# Reshaping a minibinder against a Rhodopseudomonas sulfurtransferase

The target, a sulfurtransferase from Rhodopseudomonas (possibly one domain of it): MTVKPISALEAHRLVAEGAVLIDIRERHEIAREHIDGAVAMPLTAFNSADLQAARGRKAIFFCHSGARTRMYSGQIAAKAQGVCEAAYAISGGILAWRKAGFETVKGPERPGLLKRLFGGKKDS

The starting design, a minibinder of 72 residues: QNYSGYSKEQKIKVYINALRPLSISEFDESADELYQWTKDEYSLDKIKELFKQEGMDSHFDMYIENIRPYLQ

The site on the target has three parts. A hydrophobic patch of Leu113, Leu114, Leu117 and Phe118 meets the binder's helix 1 and part of helix 2. A polar stretch, including the target's His28, Glu29, Arg32, His64 and Arg68, faces the front of helix 2. The surface around the target's Ser65, Arg70, Gly92 and Leu95 receives helix 4.

Every structure and every shift in binding described here is computed by a model, not measured. Each candidate makes one change to the parent, the best design so far, and replaces it only if predicted to bind better.

## Helix 4 and the contacts with the target's Phe118

When Glu65→Asp is introduced, the predicted complex is about as tight as before. This helix 4 residue forms a salt bridge with the target's Arg70, and aspartate keeps it despite being one carbon shorter. Either acid appears able to reach, and the starting design remains the parent.

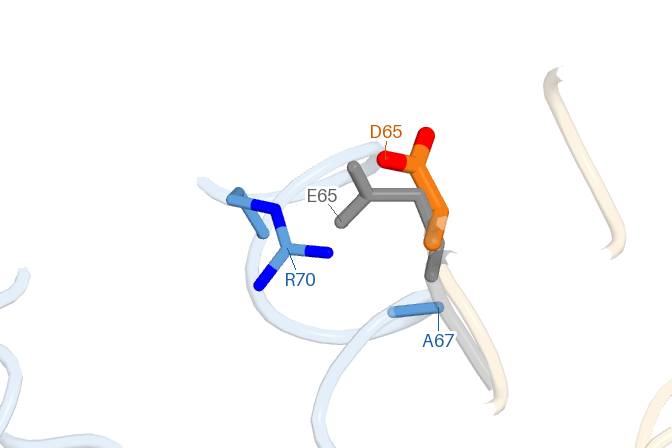
Glu65→Asp, with the old side chain in gray, the new one in orange and the target's Ala67 and Arg70 in blue. Only one of the repeated predictions is pictured each time, with dashes for its possible hydrogen bonds; the text goes by what most predictions agree on, which may be fewer bonds.

For Tyr3→Trp, the model expects binding to hold. Both rings rest against the target's Phe118 from the binder's opening loop, although the binder's Trp37 now loses its own contact with that residue. The larger ring may simply trade one patch of packing for another.

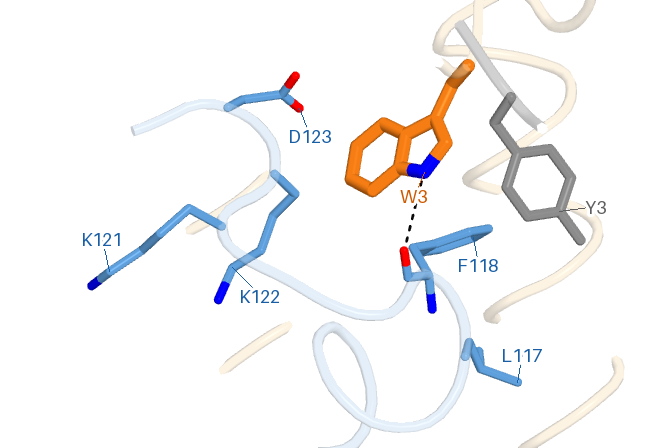
Tyr3→Trp with the target's Leu117, Phe118 and Lys121.

As for Lys11→Leu, the candidate is predicted to bind about as well as the parent. In helix 1, both side chains lie against the target's Phe118. The carbon stem of lysine probably supplies much of the nonpolar surface that leucine offers.

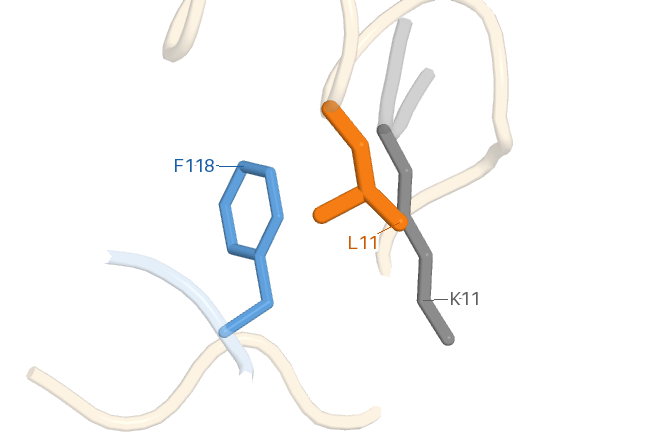
Lys11→Leu with the target's Phe118.

## The front of helix 2

Ser25→Asn has a neutral influence on modelled binding. Serine hydrogen-bonds to the target's His28 and touches its Glu29, whereas asparagine bonds to the target's Glu26 and Arg68. Exchanging one set of polar partners for another brings no evident advantage, so the parent keeps serine.

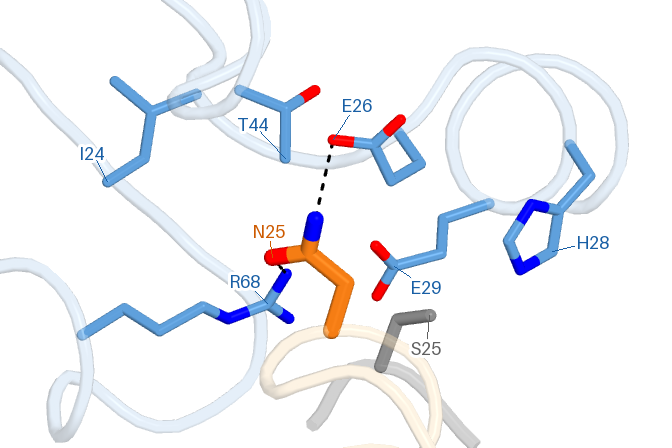
Ser25→Asn with the target's Glu26, His28, Glu29 and Arg68.

The binder with Ser25→Gly is a stronger predicted hit and becomes the parent. Glycine gives up the hydrogen bond to the target's His28 and only grazes the surrounding residues, so no new contact accounts for the gain. One possibility is that helix 2 sits more comfortably with no side chain here.

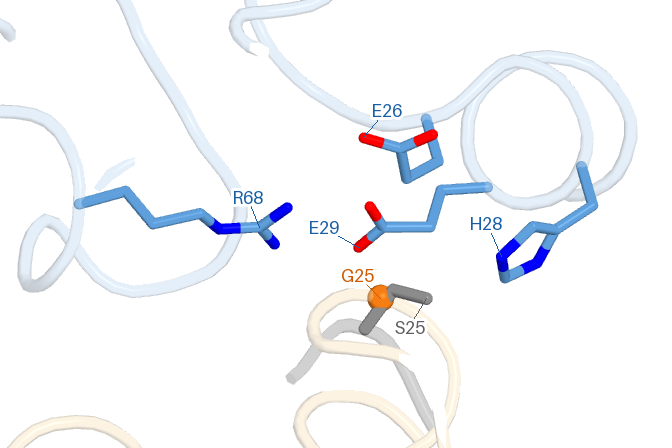
Ser25→Gly with the target's Glu26, His28, Glu29 and Arg68.

Predicted affinity after Gly25→Ala is reduced. The added methyl group presses against the target's Glu29, which glycine hardly reaches. Alanine usually stabilizes a helix better than glycine, so the loss suggests crowding at the interface, perhaps with a cost for shielding the target's carboxylate from water.

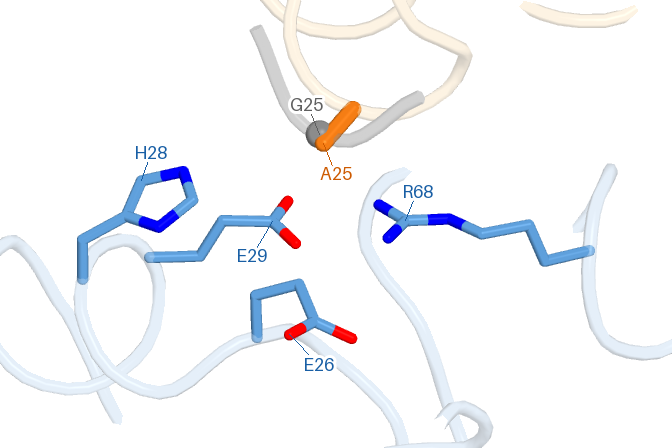
Gly25→Ala with the target's Glu26, His28, Glu29 and Arg68.

## The leucine patch and the polar stretch

When Tyr15→Gln is introduced in helix 1, the modelled complex is weaker. Tyrosine spans the target's Leu113, Leu114 and Leu117, while glutamine loses Leu113. A polar amide is probably a poor cover for these leucines, whose side chains offer it no hydrogen bonds.

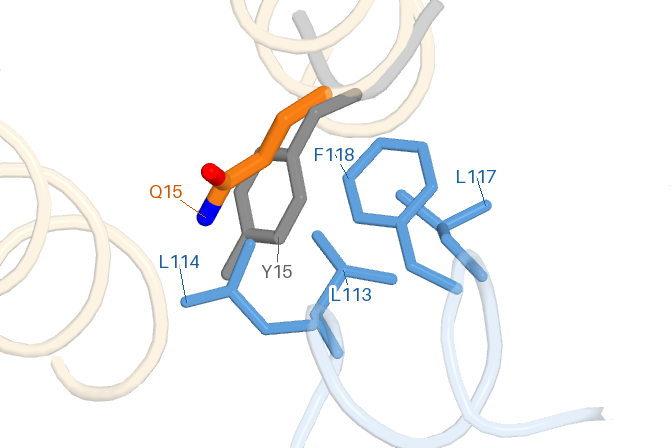
Tyr15→Gln with the target's Leu113, Leu114, Leu117 and Phe118.

For Glu26→Asp in helix 2, binding is expected to stay level. Glutamate only brushes the target's His28, whereas aspartate hydrogen-bonds to it and forms salt bridges with the target's Arg32 and Arg110. These additions bring no clear gain, possibly because charged groups must shed favorable contacts with water in order to pair.

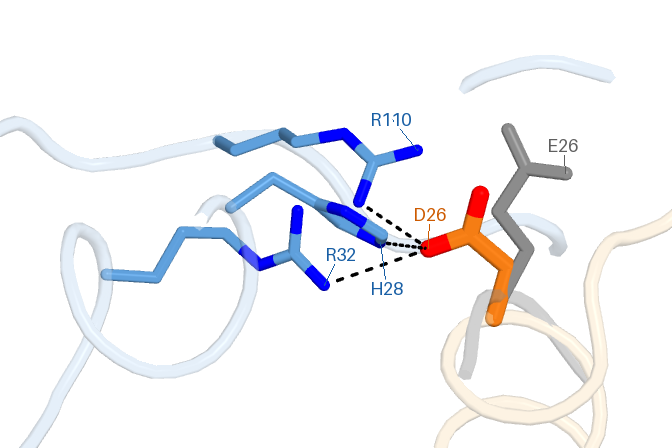
Glu26→Asp with the target's His28, Arg32 and Arg110.

As for Gly25→Glu, the candidate ends up binding worse in the model. Where glycine leaves space, the new side chain lies against the target's Glu26. This fits the idea that bulk is unwelcome at position 25, and an acidic neighbor is unlikely to help.

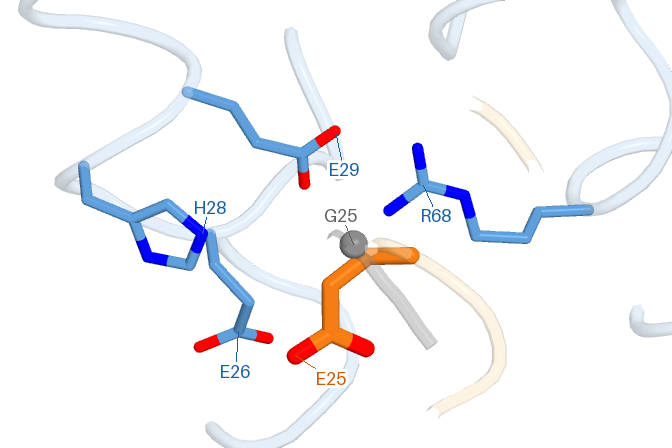
Gly25→Glu with the target's Glu26, His28, Glu29 and Arg68.

Glu29→Asp, in the binder's helix 2, is predicted to disfavor binding. The salt bridge to the target's Arg32 survives, but the shorter side chain puts its charge near the target's own Glu29. Repulsion between the acids is a plausible cause, which shows why even a conservative change needs a look at its neighbors.

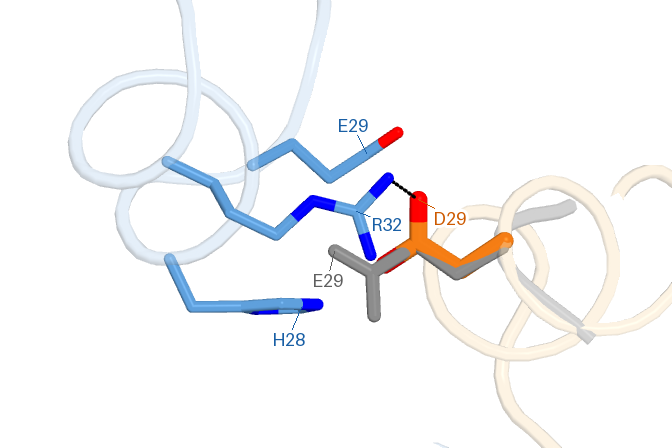
The binder's Glu29→Asp with the target's His28, Glu29 and Arg32.

The binder with Asp28→His is a weaker predicted hit than the parent. From helix 2, aspartate touches the target's His64 and forms a salt bridge with its Arg68. Histidine touches both but loses the bridge. That pairing appears to be worth more than relief from the nearby negative charge of the target's Glu29.

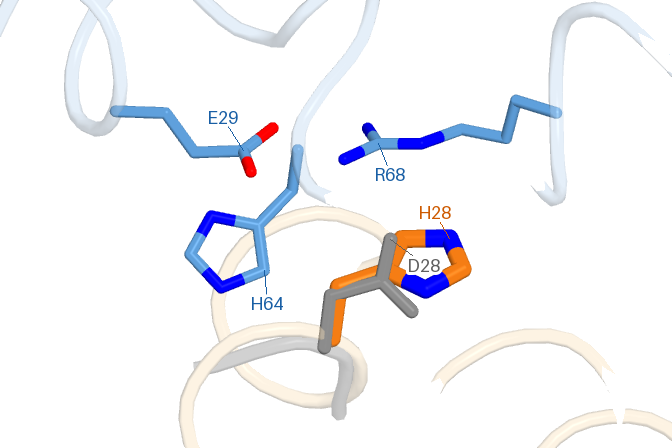
Asp28→His with the target's Glu29, His64 and Arg68.

## Packing surfaces on helices 4, 1 and 2

Computed affinity after Pro69→Ser is essentially unchanged. In helix 4, proline sits against the target's Ser65, Gly92 and Leu95, while serine makes only a glancing contact with Gly92. Either this packing contributes little or shifts elsewhere compensate, such as a new hydrogen bond from the binder's Asp28 to the target's Ser65.

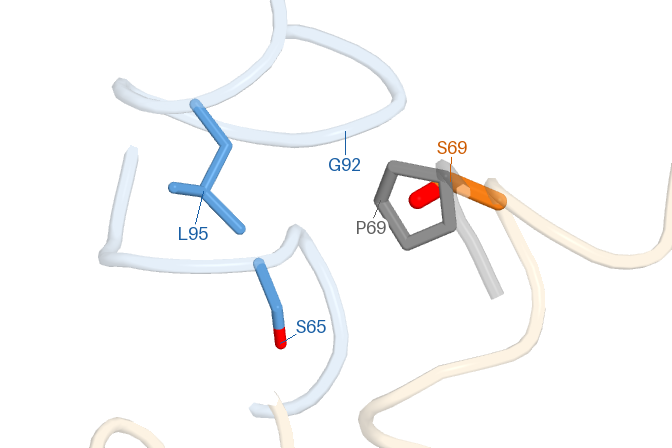
Pro69→Ser with the target's Ser65, Gly92 and Leu95.

When Tyr15→Leu is introduced, the predicted complex is about as tight as the parent's. Unlike glutamine, leucine maintains contact with the target's Leu113 as well as Leu114 and Leu117. Position 15 therefore seems to need hydrophobic bulk more than a ring or hydroxyl group. With no gain, tyrosine stays.

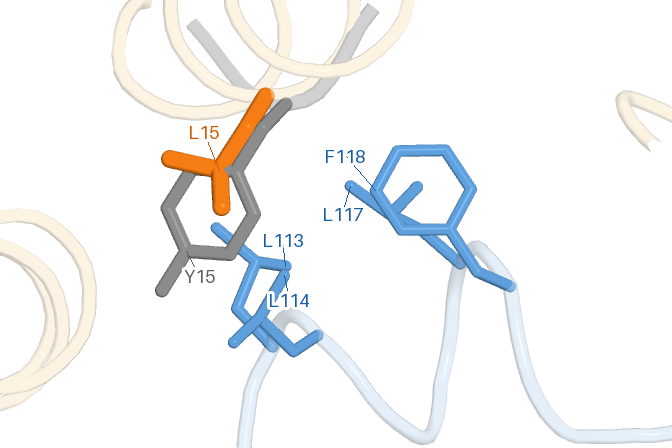
Tyr15→Leu with the target's Leu113, Leu114, Leu117 and Phe118.

For Glu26→Tyr, the model expects binding to rise, and the change joins Gly25 in the parent. Tyrosine lies against the target's His28, which glutamate scarcely meets, and the binder's Tyr15 now also reaches the target's Phe118. A broad ring against histidine may be more useful here than the charge pairs that aspartate makes.

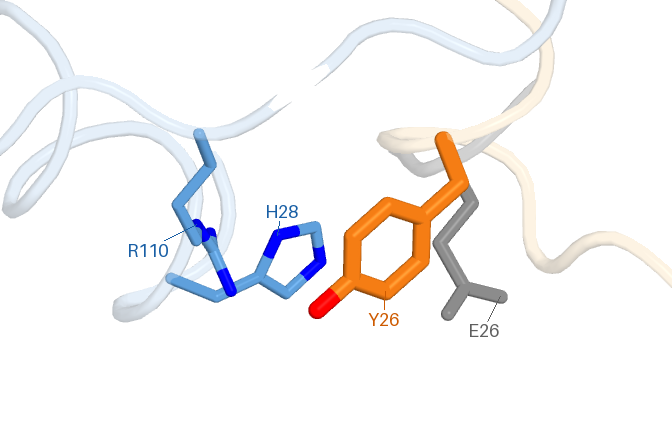
Glu26→Tyr with the target's His28 and Arg110.

As for Ile24→Met in helix 2, predicted binding is comparable to that of the new parent. Methionine keeps the contact with the target's Arg68 and extends to its Tyr72, while the binder's Tyr15 loses the target's Phe118. The extra reach may be offset by that loss or by the cost of ordering a flexible side chain.

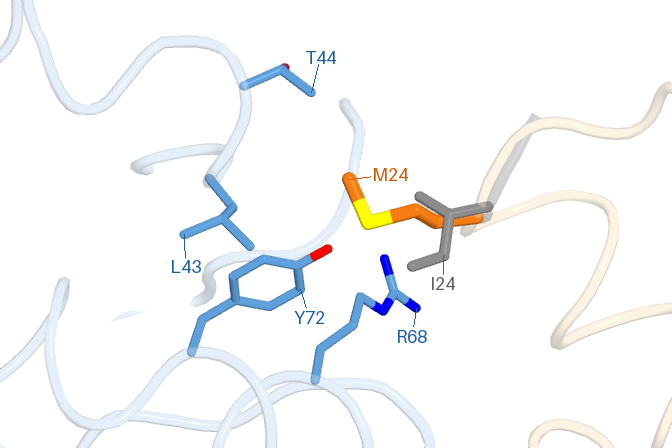
Ile24→Met with the target's Leu43, Thr44, Arg68 and Tyr72.

Gly25→Asp strongly disfavors binding in the model. Aspartate gains a hydrogen bond to the target's His28, but it also pushes against the target's Glu29, bringing like charges together. Crowding and repulsion probably combine here, and glycine would avoid both.

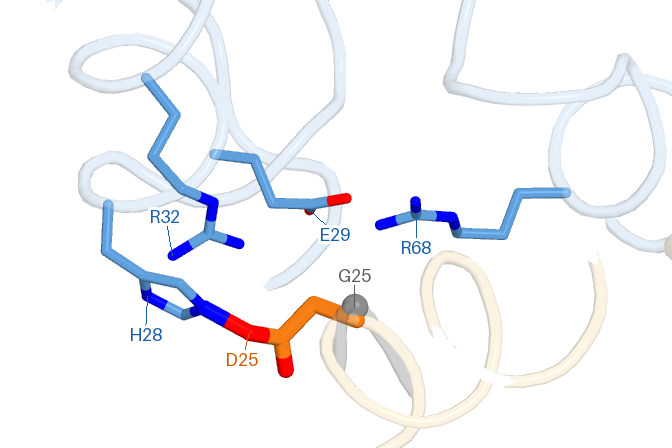
Gly25→Asp with the target's His28, Glu29, Arg32 and Arg68.

The binder with Tyr15→Arg is a far weaker predicted hit than the parent. The model cannot place this candidate reliably on the target, so its contacts cannot be read. Since tyrosine covers the target's leucines and Phe118 in the parent, the likely difficulty is burying a charge against that nonpolar surface.

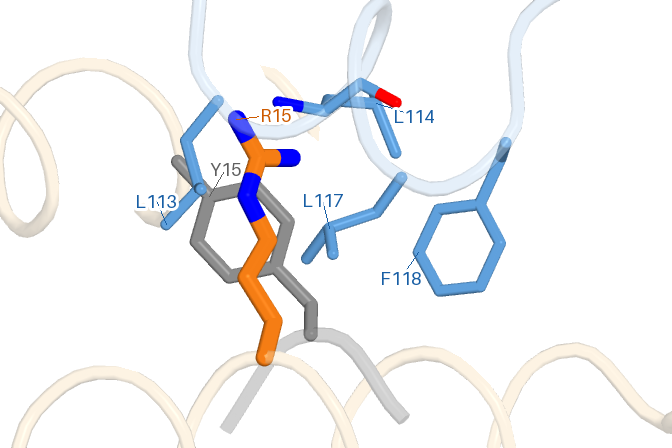
Tyr15→Arg with the target's Leu113, Leu114, Leu117 and Phe118.

## Around the target's Ser65 and Arg32

Predicted affinity after Asn66→Ser is greatly improved, and the change is carried forward. In helix 4, asparagine hydrogen-bonds to the target's Ser65, whereas serine only skims the target's His64, Ser65 and Leu95. A backbone hydrogen bond now links the binder's Glu65 to the target's Ser65, suggesting that the smaller residue lets the helix settle against this loop. The Glu29 side chains of binder and target, close together in the previous parent, also separate, which may contribute.

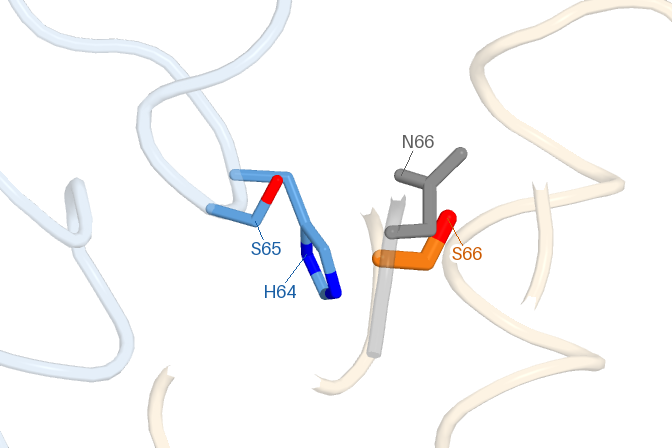
Asn66→Ser with the target's His64 and Ser65.

When Glu29→Ser is introduced, the modelled complex is about as tight as before, and the parent stands. Serine loses the salt bridge to the target's Arg32 and finds no lasting partner, while the binder's Gln72 gains a backbone hydrogen bond to the target's Lys99. The bridge thus seems dispensable or replaceable in this parent, and the earlier loss with aspartate may reflect a misplaced charge.

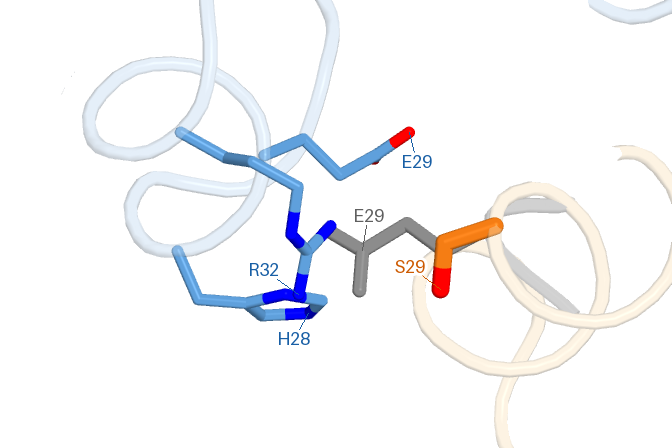
The binder's Glu29→Ser with the target's His28, Glu29 and Arg32.

## The whole interface

The best design carries Ser25→Gly/Glu26→Tyr/Asn66→Ser. It is predicted to bind far better than the starting design, and its interface is modelled with confidence.

Its sequence: QNYSGYSKEQKIKVYINALRPLSIGYFDESADELYQWTKDEYSLDKIKELFKQEGMDSHFDMYIESIRPYLQ

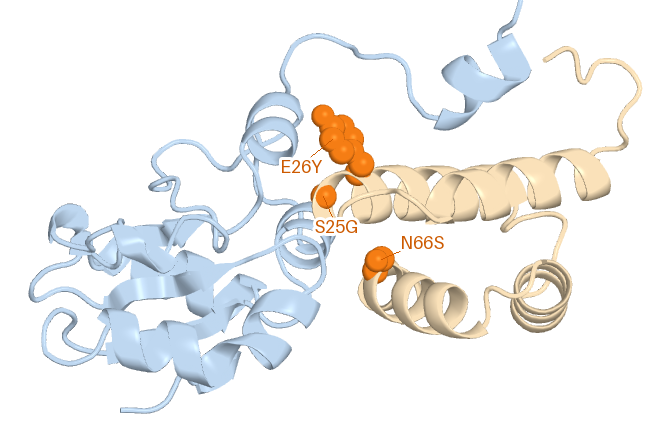
The final complex, with the target in pale blue, the binder in pale orange and the side chains that differ from the start as orange spheres.

Against the target's leucine patch, the predictions favor a sizeable hydrophobic side chain at binder position 15. Tyrosine and leucine both serve, while glutamine and especially arginine are best avoided. The binder's Tyr3, Lys11, Val14, Ala18 and Trp37 complete this cover, and its Glu33 hydrogen-bonds to the backbone of the target's Leu113 and Leu114. Of these supporting positions, only 3 and 11 are varied, and neither gains from a more hydrophobic residue.

Along the polar stretch, the predictions favor a binder with glycine at 25, tyrosine at 26 against the target's His28, and aspartate at 28 paired with the target's Arg68. Binder position 29 accepts glutamate or serine. The things to avoid are added bulk at 25, above all aspartate, and a short acid at 29 that approaches the target's Glu29.

On helix 4, the predictions favor the small serine over asparagine at binder position 66, next to the target's Ser65. Either acid at binder position 65 can pair with the target's Arg70, and position 69 tolerates proline or serine. Across this site, extra hydrogen bonds and salt bridges do not reliably raise predicted affinity. The predictions instead favor covering the hydrophobic patch and keeping side chains small where the helices appear to need room.